Mutations in a minibinder designed against a DUF2591 domain-containing protein

The target was a DUF2591 domain-containing protein from unclassified Caudoviricetes.

Target sequence: MSEMVEAPVSELEGPALDWAVANVELITVGIAEPQYENGYRVYQTFCRVDYKYSPSTDWSLCGPLIEKHIDGFGSLAGRTEWEAYCWGSEVTRATLYFEQGPNPLIAACRAIVAAKLGDTVMVPKELC

Starting binder sequence: NYSREERIRMEAIKAEIRELQRQMGPYNPFANIDPEKLSEEQLKSLLIPVRGRYERVMEALNQ

Structure prediction before any mutation:
Amino acid sequence: MSEMVEAPVSELEGPALDWAVANVELITVGIAEPQYENGYRVYQTFCRVDYKYSPSTDWSLCGPLIEKHIDGFGSLAGRTEWEAYCWGSEVTRATLYFEQGPNPLIAACRAIVAAKLGDTVMVPKELC
Amino acid sequence: NYSREERIRMEAIKAEIRELQRQMGPYNPFANIDPEKLSEEQLKSLLIPVRGRYERVMEALNQ
């Protein structure tokens, strides 16, 4: 049983961000207990097998999301921050949402979540 | 009238967006956004993120 907390999308990272992306994609995910060696927190189940769901750290998961959702993407010369842009949906504002991150995956995931769910989201406290 | 005045205003917005994109050159992250395909609402809202990116690009280049 998960207690939910409201979090600013611009501050999401790790499993909390991965969980929020799953909600955008309407993917049913579970939350795993921490493990010493192969710990993952957010997972999908296919044919009774659990697979890590980590678009914020896994290019094979994030690449299709970028292709599907991202409307603008880039970094700045002499800086390490990445910027990502995504058009809002019917349930958010009709504007181009902007997010930053320390790498392309985090920036993209934040922009997608903000554009589709808004500037704040409810996430399980145990993932923060 | 309304229609003509709106078209003039929308063309001015498109012209500004295109010029800012041109000035940003390789730092323009909006390559997939065609202003000619956007609704009036999208065009008006696009100015804020485009101007913001432009300012950050110019600031970075002046370092």

All structures were computed, and every statement about binding is a prediction drawn from a modeled interface, not a measurement.

The first mutant carried L46E, in the binder's second helix. In the starting design, which served as the parent, Leu46 rested against Trp87 and Leu96 on the target's strands. The mutant was expected to be a much weaker binder and could not be placed on the target with confidence. A carboxylate beside these nonpolar side chains would have to shed water with little to compensate, which probably explained the loss.

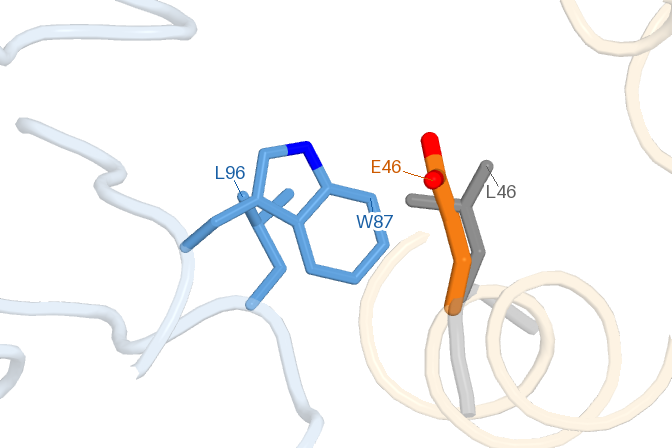
L46E with the mutant laid onto the parent's pose, showing the old side chain in gray, the new one in orange and target residues Trp87 and Leu96 in blue. Throughout, dashed lines are the polar contacts of just the one model drawn; the text follows the consensus of the predictions, so the two can differ.

P29A altered a binder loop, where the proline lay against Gly72, Phe73 and Tyr85 of the target. This change was expected to give a much stronger binder, and the mutant became the parent. Ala29 stayed against Phe73 and Tyr85 and formed a backbone-to-backbone hydrogen bond with Phe73. Proline has no amide hydrogen to donate, so alanine probably allowed the loop to pair with the target strand while remaining small enough to fit. Elsewhere, binder Ser45 gained a hydrogen bond to the backbone of target Leu96, and binder Arg53 and Leu61 reached Tyr85 and Ala77, respectively. Binder Phe30 and Ile33 drew away from Leu96, and Ser45 from Thr95.

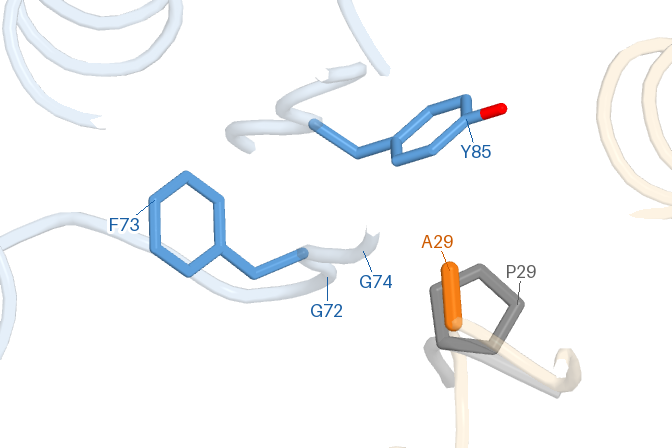
P29A beside target residues Gly72, Phe73, Gly74 and Tyr85.

In the same binder loop, Y27R replaced a tyrosine that leaned on Ala77 in a loop of the target. A much weaker binder was expected, and the parent was retained. No reliable binding arrangement emerged. A flexible, charged arginine may have been a poor substitute for a flat ring over the alanine's methyl group.

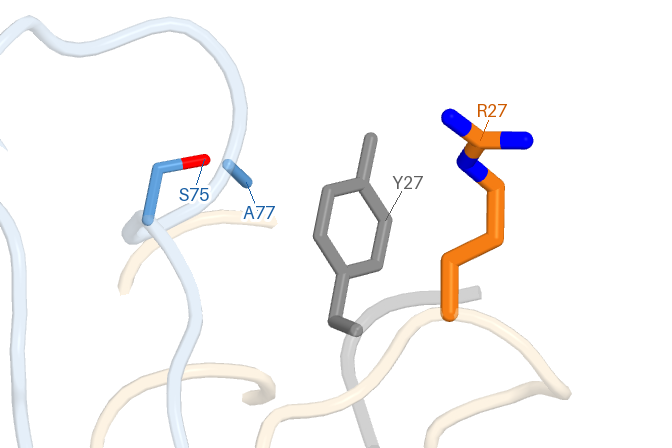
Y27R, superimposed on the parent's pose, with target residues Ser75 and Ala77.

Gln42, in the binder's second helix, touched target Trp87 and Ala94 and hydrogen-bonded to the backbone of Arg93. Changing it to valine, Q42V, was expected to make a far weaker binder, so the mutation was dropped. The modeled complex was too uncertain to assign new contacts. Valine is shorter, has no side-chain group for hydrogen bonding and is less suited to a helix, any of which could have contributed.

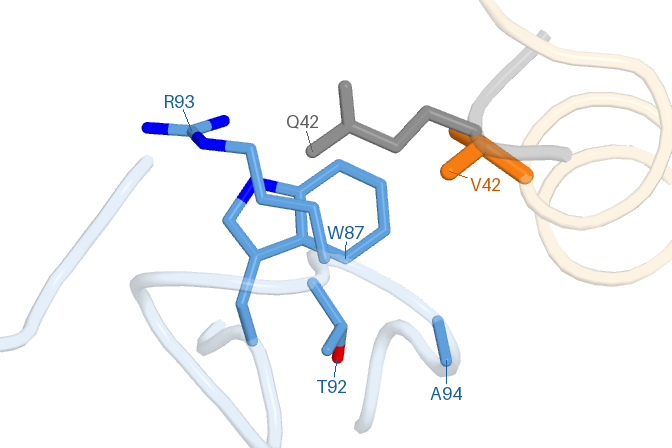
Q42V near target residues Trp87, Thr92, Arg93 and Ala94.

N32G removed the side chain of a binder loop residue that only grazed target Asp71. The mutant was expected to bind about as well as the parent, which stayed in place. Gly32 had no persistent contact with the target, suggesting that the asparagine had added little to the interface.

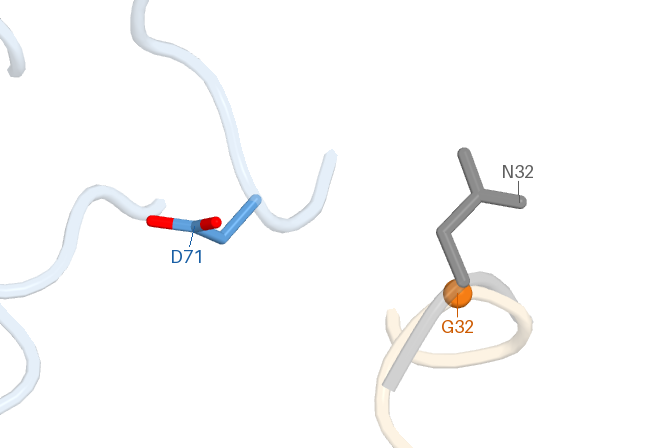
N32G next to target residue Asp71.

The next mutant, A29Y, put an aromatic ring where the binder's alanine sat against target Phe73 and Tyr85 and shared a backbone hydrogen bond with Phe73. It was expected to be a much weaker binder and was set aside. Its placement on the target was unresolved. Tyrosine keeps the amide hydrogen that proline lacks, so bulk was the likelier problem: a large ring may not have fitted where the two backbones came together.

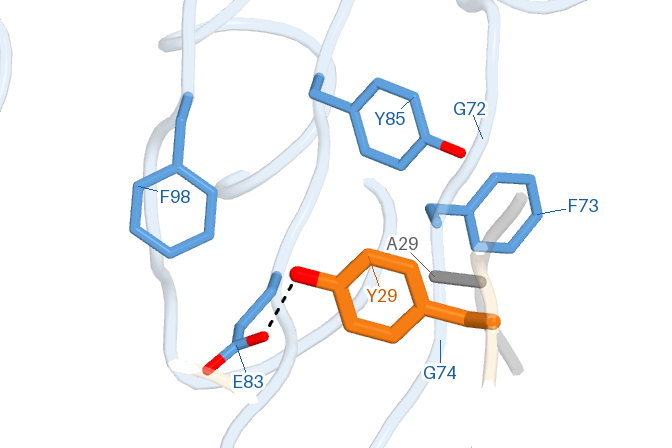
A29Y among target residues Gly72, Phe73, Gly74, Glu83, Tyr85 and Phe98.

P49Y changed a proline within the binder's second helix that contacted target Tyr85 and Leu96. The result was expected to be a stronger binder and was adopted as the parent. Tyr49 kept both contacts and extended to Phe98. Binder Ile33 also reached Trp87, while Ser45 regained Thr95 and lost a hydrogen bond to the backbone of Ala94. The gain could have come from covering more nonpolar surface, or from removing a proline, which interrupts the hydrogen bonding of a helix.

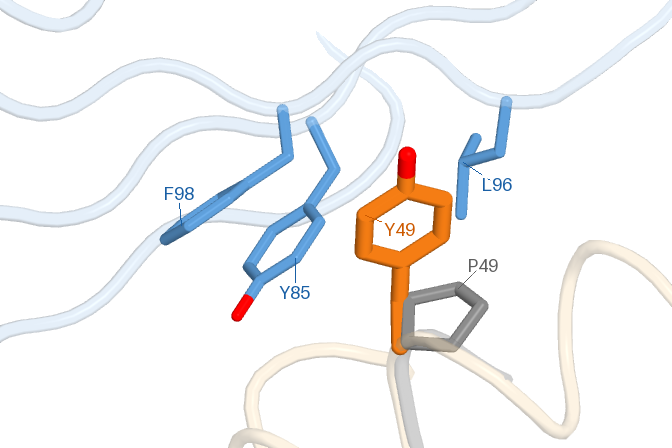
P49Y with target residues Tyr85, Leu96 and Phe98.

A29P restored the original loop residue in this new background, replacing the alanine that touched target Phe73 and Tyr85 and hydrogen-bonded to the Phe73 backbone. The reversion was expected to yield a weaker binder, and alanine was kept. Pro29 still met both aromatic residues, but the hydrogen bond was gone, supporting the inference that a free backbone amide mattered here. Binder Tyr27 also lost Ala77, and Arg56 lost Leu76 and Phe98. New contacts from binder Glu41 to Thr95 and from Arg53 to Leu76 apparently did not compensate.

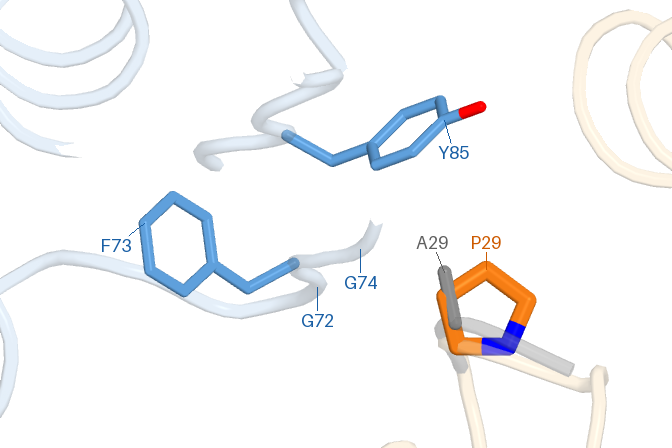
A29P alongside target residues Gly72, Phe73, Gly74 and Tyr85.

With Y49D, a short acidic side chain took the place of the binder tyrosine that spanned target Tyr85, Leu96 and Phe98. This mutant was expected to be a stronger binder, and it became the parent. Asp49 touched Tyr85 and Leu96 but not Phe98, and binder Gln42 picked up a contact with Ala94. The contacts did not readily explain the advantage of aspartate. Since two such different residues both outdid proline, the earlier gain probably owed more to removing proline than to adding a ring.

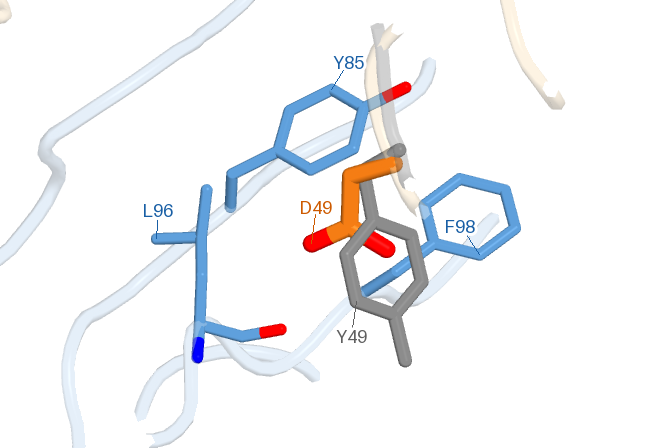
Y49D with target residues Tyr85, Leu96 and Phe98.

One helical turn away, binder Ser45 hydrogen-bonded to the backbone of target Leu96. Its replacement in S45L was expected to produce a weaker binder and was not carried forward. Leu45 lay against Trp87 and Thr95, but its side chain could not make the hydrogen bond. Binder Ile33 lost Leu96, and Gln42 lost Ala94. The added nonpolar contact seemed to be worth less than a small hydroxyl group placed against the target backbone.

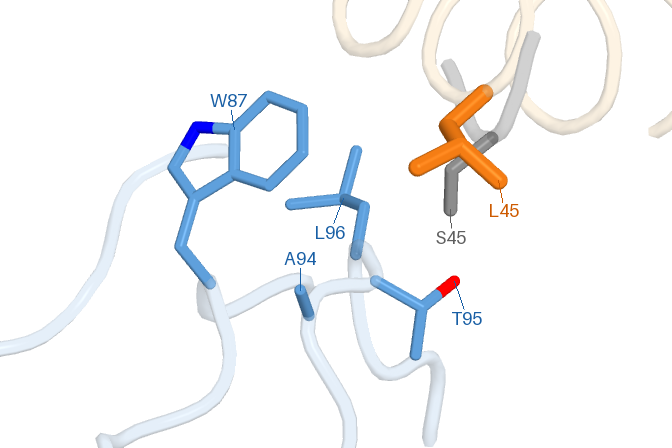
S45L near target residues Trp87, Ala94, Thr95 and Leu96.

R53K exchanged one positive residue for another farther along the helix. Binder Arg53 formed a salt bridge with target Glu83 and a hydrogen bond to the backbone of Ser75. The lysine mutant was expected to be a far weaker binder, leaving the parent unchanged. It had no dependable modeled position on the target. Charge alone was apparently insufficient, perhaps because arginine's broad guanidinium group can engage a carboxylate and a backbone carbonyl together more readily than lysine's single amine.

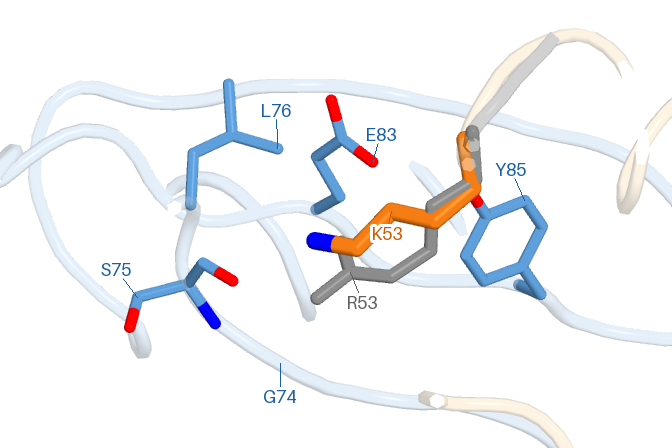
R53K, overlaid on the parent's pose, with target residues Gly74, Ser75, Leu76, Glu83 and Tyr85.

S45M introduced a long, unbranched side chain in place of the binder serine bonded to the backbone of target Leu96. The expectation was a weaker binder, and serine was retained. Like leucine, Met45 touched Trp87 and Thr95 without making the hydrogen bond. Binder Arg53 gained a contact with Gly74, and Gln42 again lost Ala94. Greater flexibility did not rescue a nonpolar residue here, which pointed to the missing hydroxyl or the extra size as the cause.

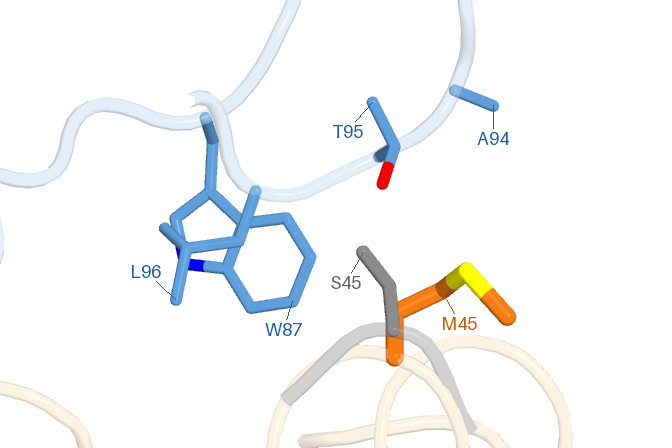
S45M near target residues Trp87, Ala94, Thr95 and Leu96.

In the binder loop, Phe30 now rested on both Tyr85 and Leu96 of the target. F30S, which substituted a small polar residue, was expected to be a much weaker binder and was discarded. Ser30 made no lasting contact with the target, and binder Gln42 lost Ala94. The phenyl ring had probably been an important anchor, shielding a nonpolar patch that serine could neither reach nor cover.

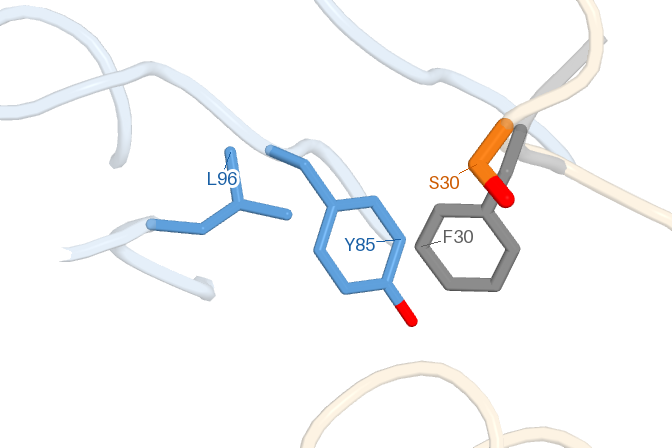
F30S with target residues Tyr85 and Leu96.

I33V shortened by one carbon a binder loop side chain that touched target Asp71, Trp87 and Leu96. The mutant was expected to be a weaker binder, so isoleucine remained. Val33 kept only the Asp71 contact, and the contact between binder Gln42 and Ala94 disappeared. The extra length of isoleucine seemed necessary to reach the nonpolar surface of Trp87 and Leu96.

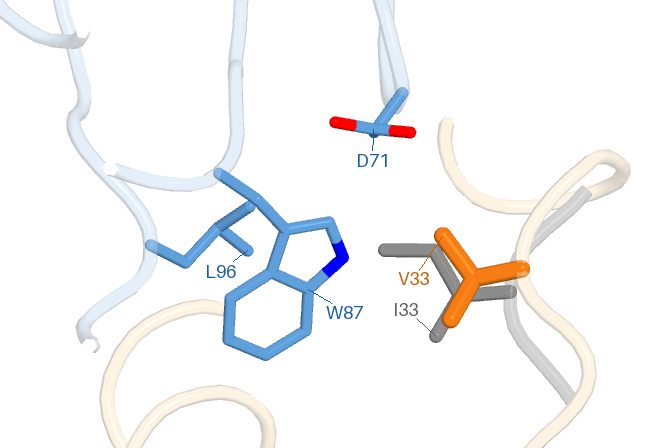
I33V with target residues Asp71, Trp87 and Leu96.

Y27A trimmed to a methyl group the binder tyrosine that lay on target Ala77. For this mutant, a far weaker binder was expected, and the parent stood. No convincing complex was obtained. Because alanine carries no charge, the result suggested that the earlier arginine had suffered at least partly from the absence of the tyrosine itself.

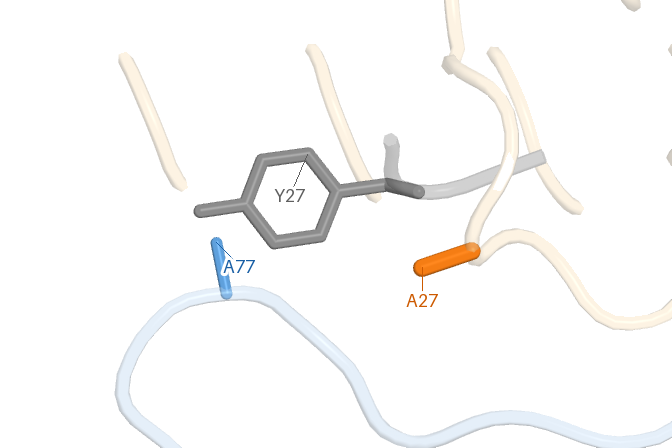
Y27A, placed on the parent's pose, with target residue Ala77.

At the same binder position, Y27W offered target Ala77 a larger aromatic group than the tyrosine it had touched. This too was expected to be a much weaker binder and was not kept. Its position on the target was likewise uncertain. With arginine, alanine and tryptophan all disfavored, the site appeared to depend on the particular shape or hydroxyl of tyrosine. The modest contact with Ala77 did not account for such sensitivity, and a role in shaping the binder's own loop was possible.

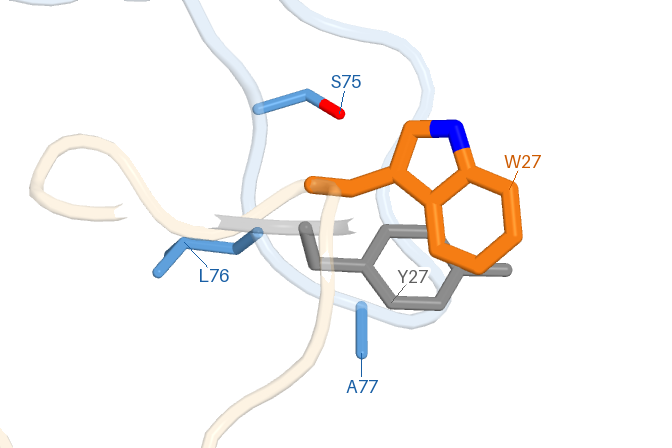
Y27W near target residues Ser75, Leu76 and Ala77.

S45K placed a long, positively charged side chain where the binder's serine hydrogen-bonded to the backbone of target Leu96. Relative to the parent, it was expected to be a weaker binder, and it was dropped. Lys45 merely brushed Trp87 and Ala94, and binder Ile33 lost Leu96. Lysine can donate hydrogen bonds, but its amine probably lay too far from the helix to stand in for the serine hydroxyl. All three larger replacements had thus lost the same bond.

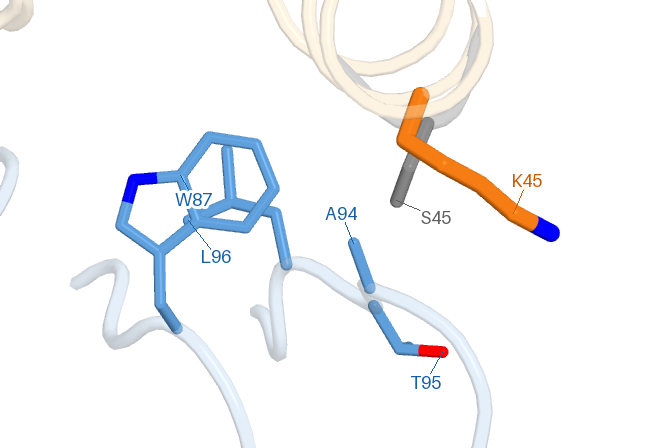
S45K near target residues Trp87, Ala94, Thr95 and Leu96.

Near the end of the binder's second helix, L61I swapped a leucine that contacted target Ala77 for its isomer. No appreciable change in binding was expected, and the parent was kept. Ile61 made only glancing contact with Ala77, suggesting that close packing from this position mattered little.

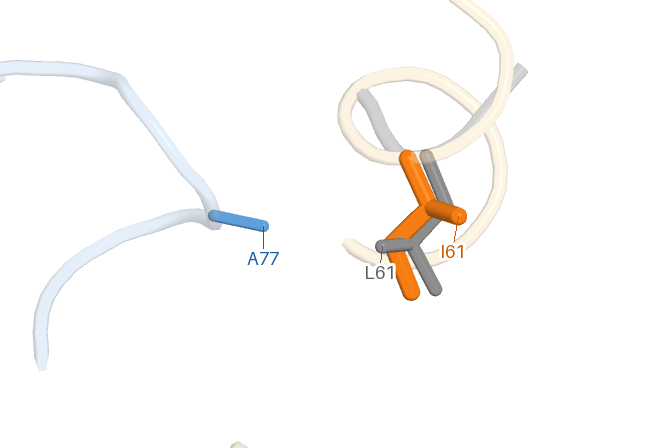
L61I beside target residue Ala77.

The best design was the Y49D mutant, which differed from the starting sequence by P29A and P49D and was expected to be a much stronger binder. Its interface was modeled with confidence.

Final binder sequence: NYSREERIRMEAIKAEIRELQRQMGPYNAFANIDPEKLSEEQLKSLLIDVRGRYERVMEALNQ

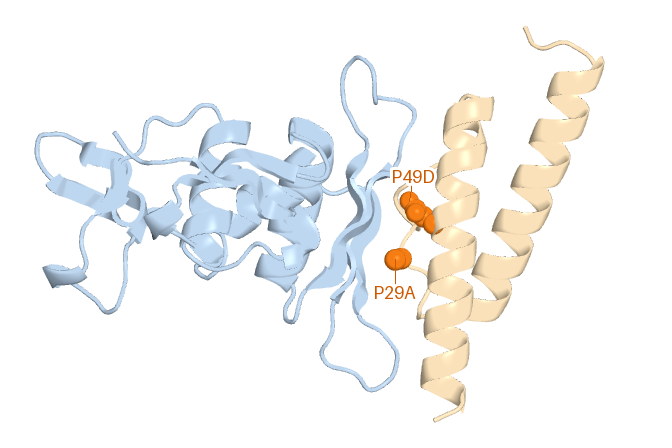
The whole final complex, with the target in pale blue, the binder in pale orange and the side chains that differ from the start as orange spheres.

Overall, the predictions favored a binder that covered the target's Tyr85, Trp87 and Leu96 with nonpolar side chains and made well-placed hydrogen bonds to the nearby backbone. In the binder loop, they favored tyrosine at 27 over target Ala77, a small residue with a free backbone amide at 29 to pair with Phe73, a phenyl ring at 30, and the full reach of isoleucine at 33. In the second helix, they favored glutamine at 42 for the Arg93 backbone, serine at 45 for the Leu96 backbone, and arginine at 53 to link Glu83 with the Ser75 backbone. Leucine was preferred to glutamate at 46, although it was not among the final design's contacts, and aspartate was preferred to tyrosine or proline at 49. Binder Leu38, on Trp87, and Arg56, which bonded to Glu83 and Tyr85, also formed part of the interface but were not varied.

The predictions disfavored proline at binder positions 29 and 49, bulk at 29 and 45, smaller side chains at 30 and 33, a negative charge at 46, and every replacement tried at 27, 42 and 53, including the seemingly conservative ones. Positions 32 and 61 tolerated the single substitution tried at each.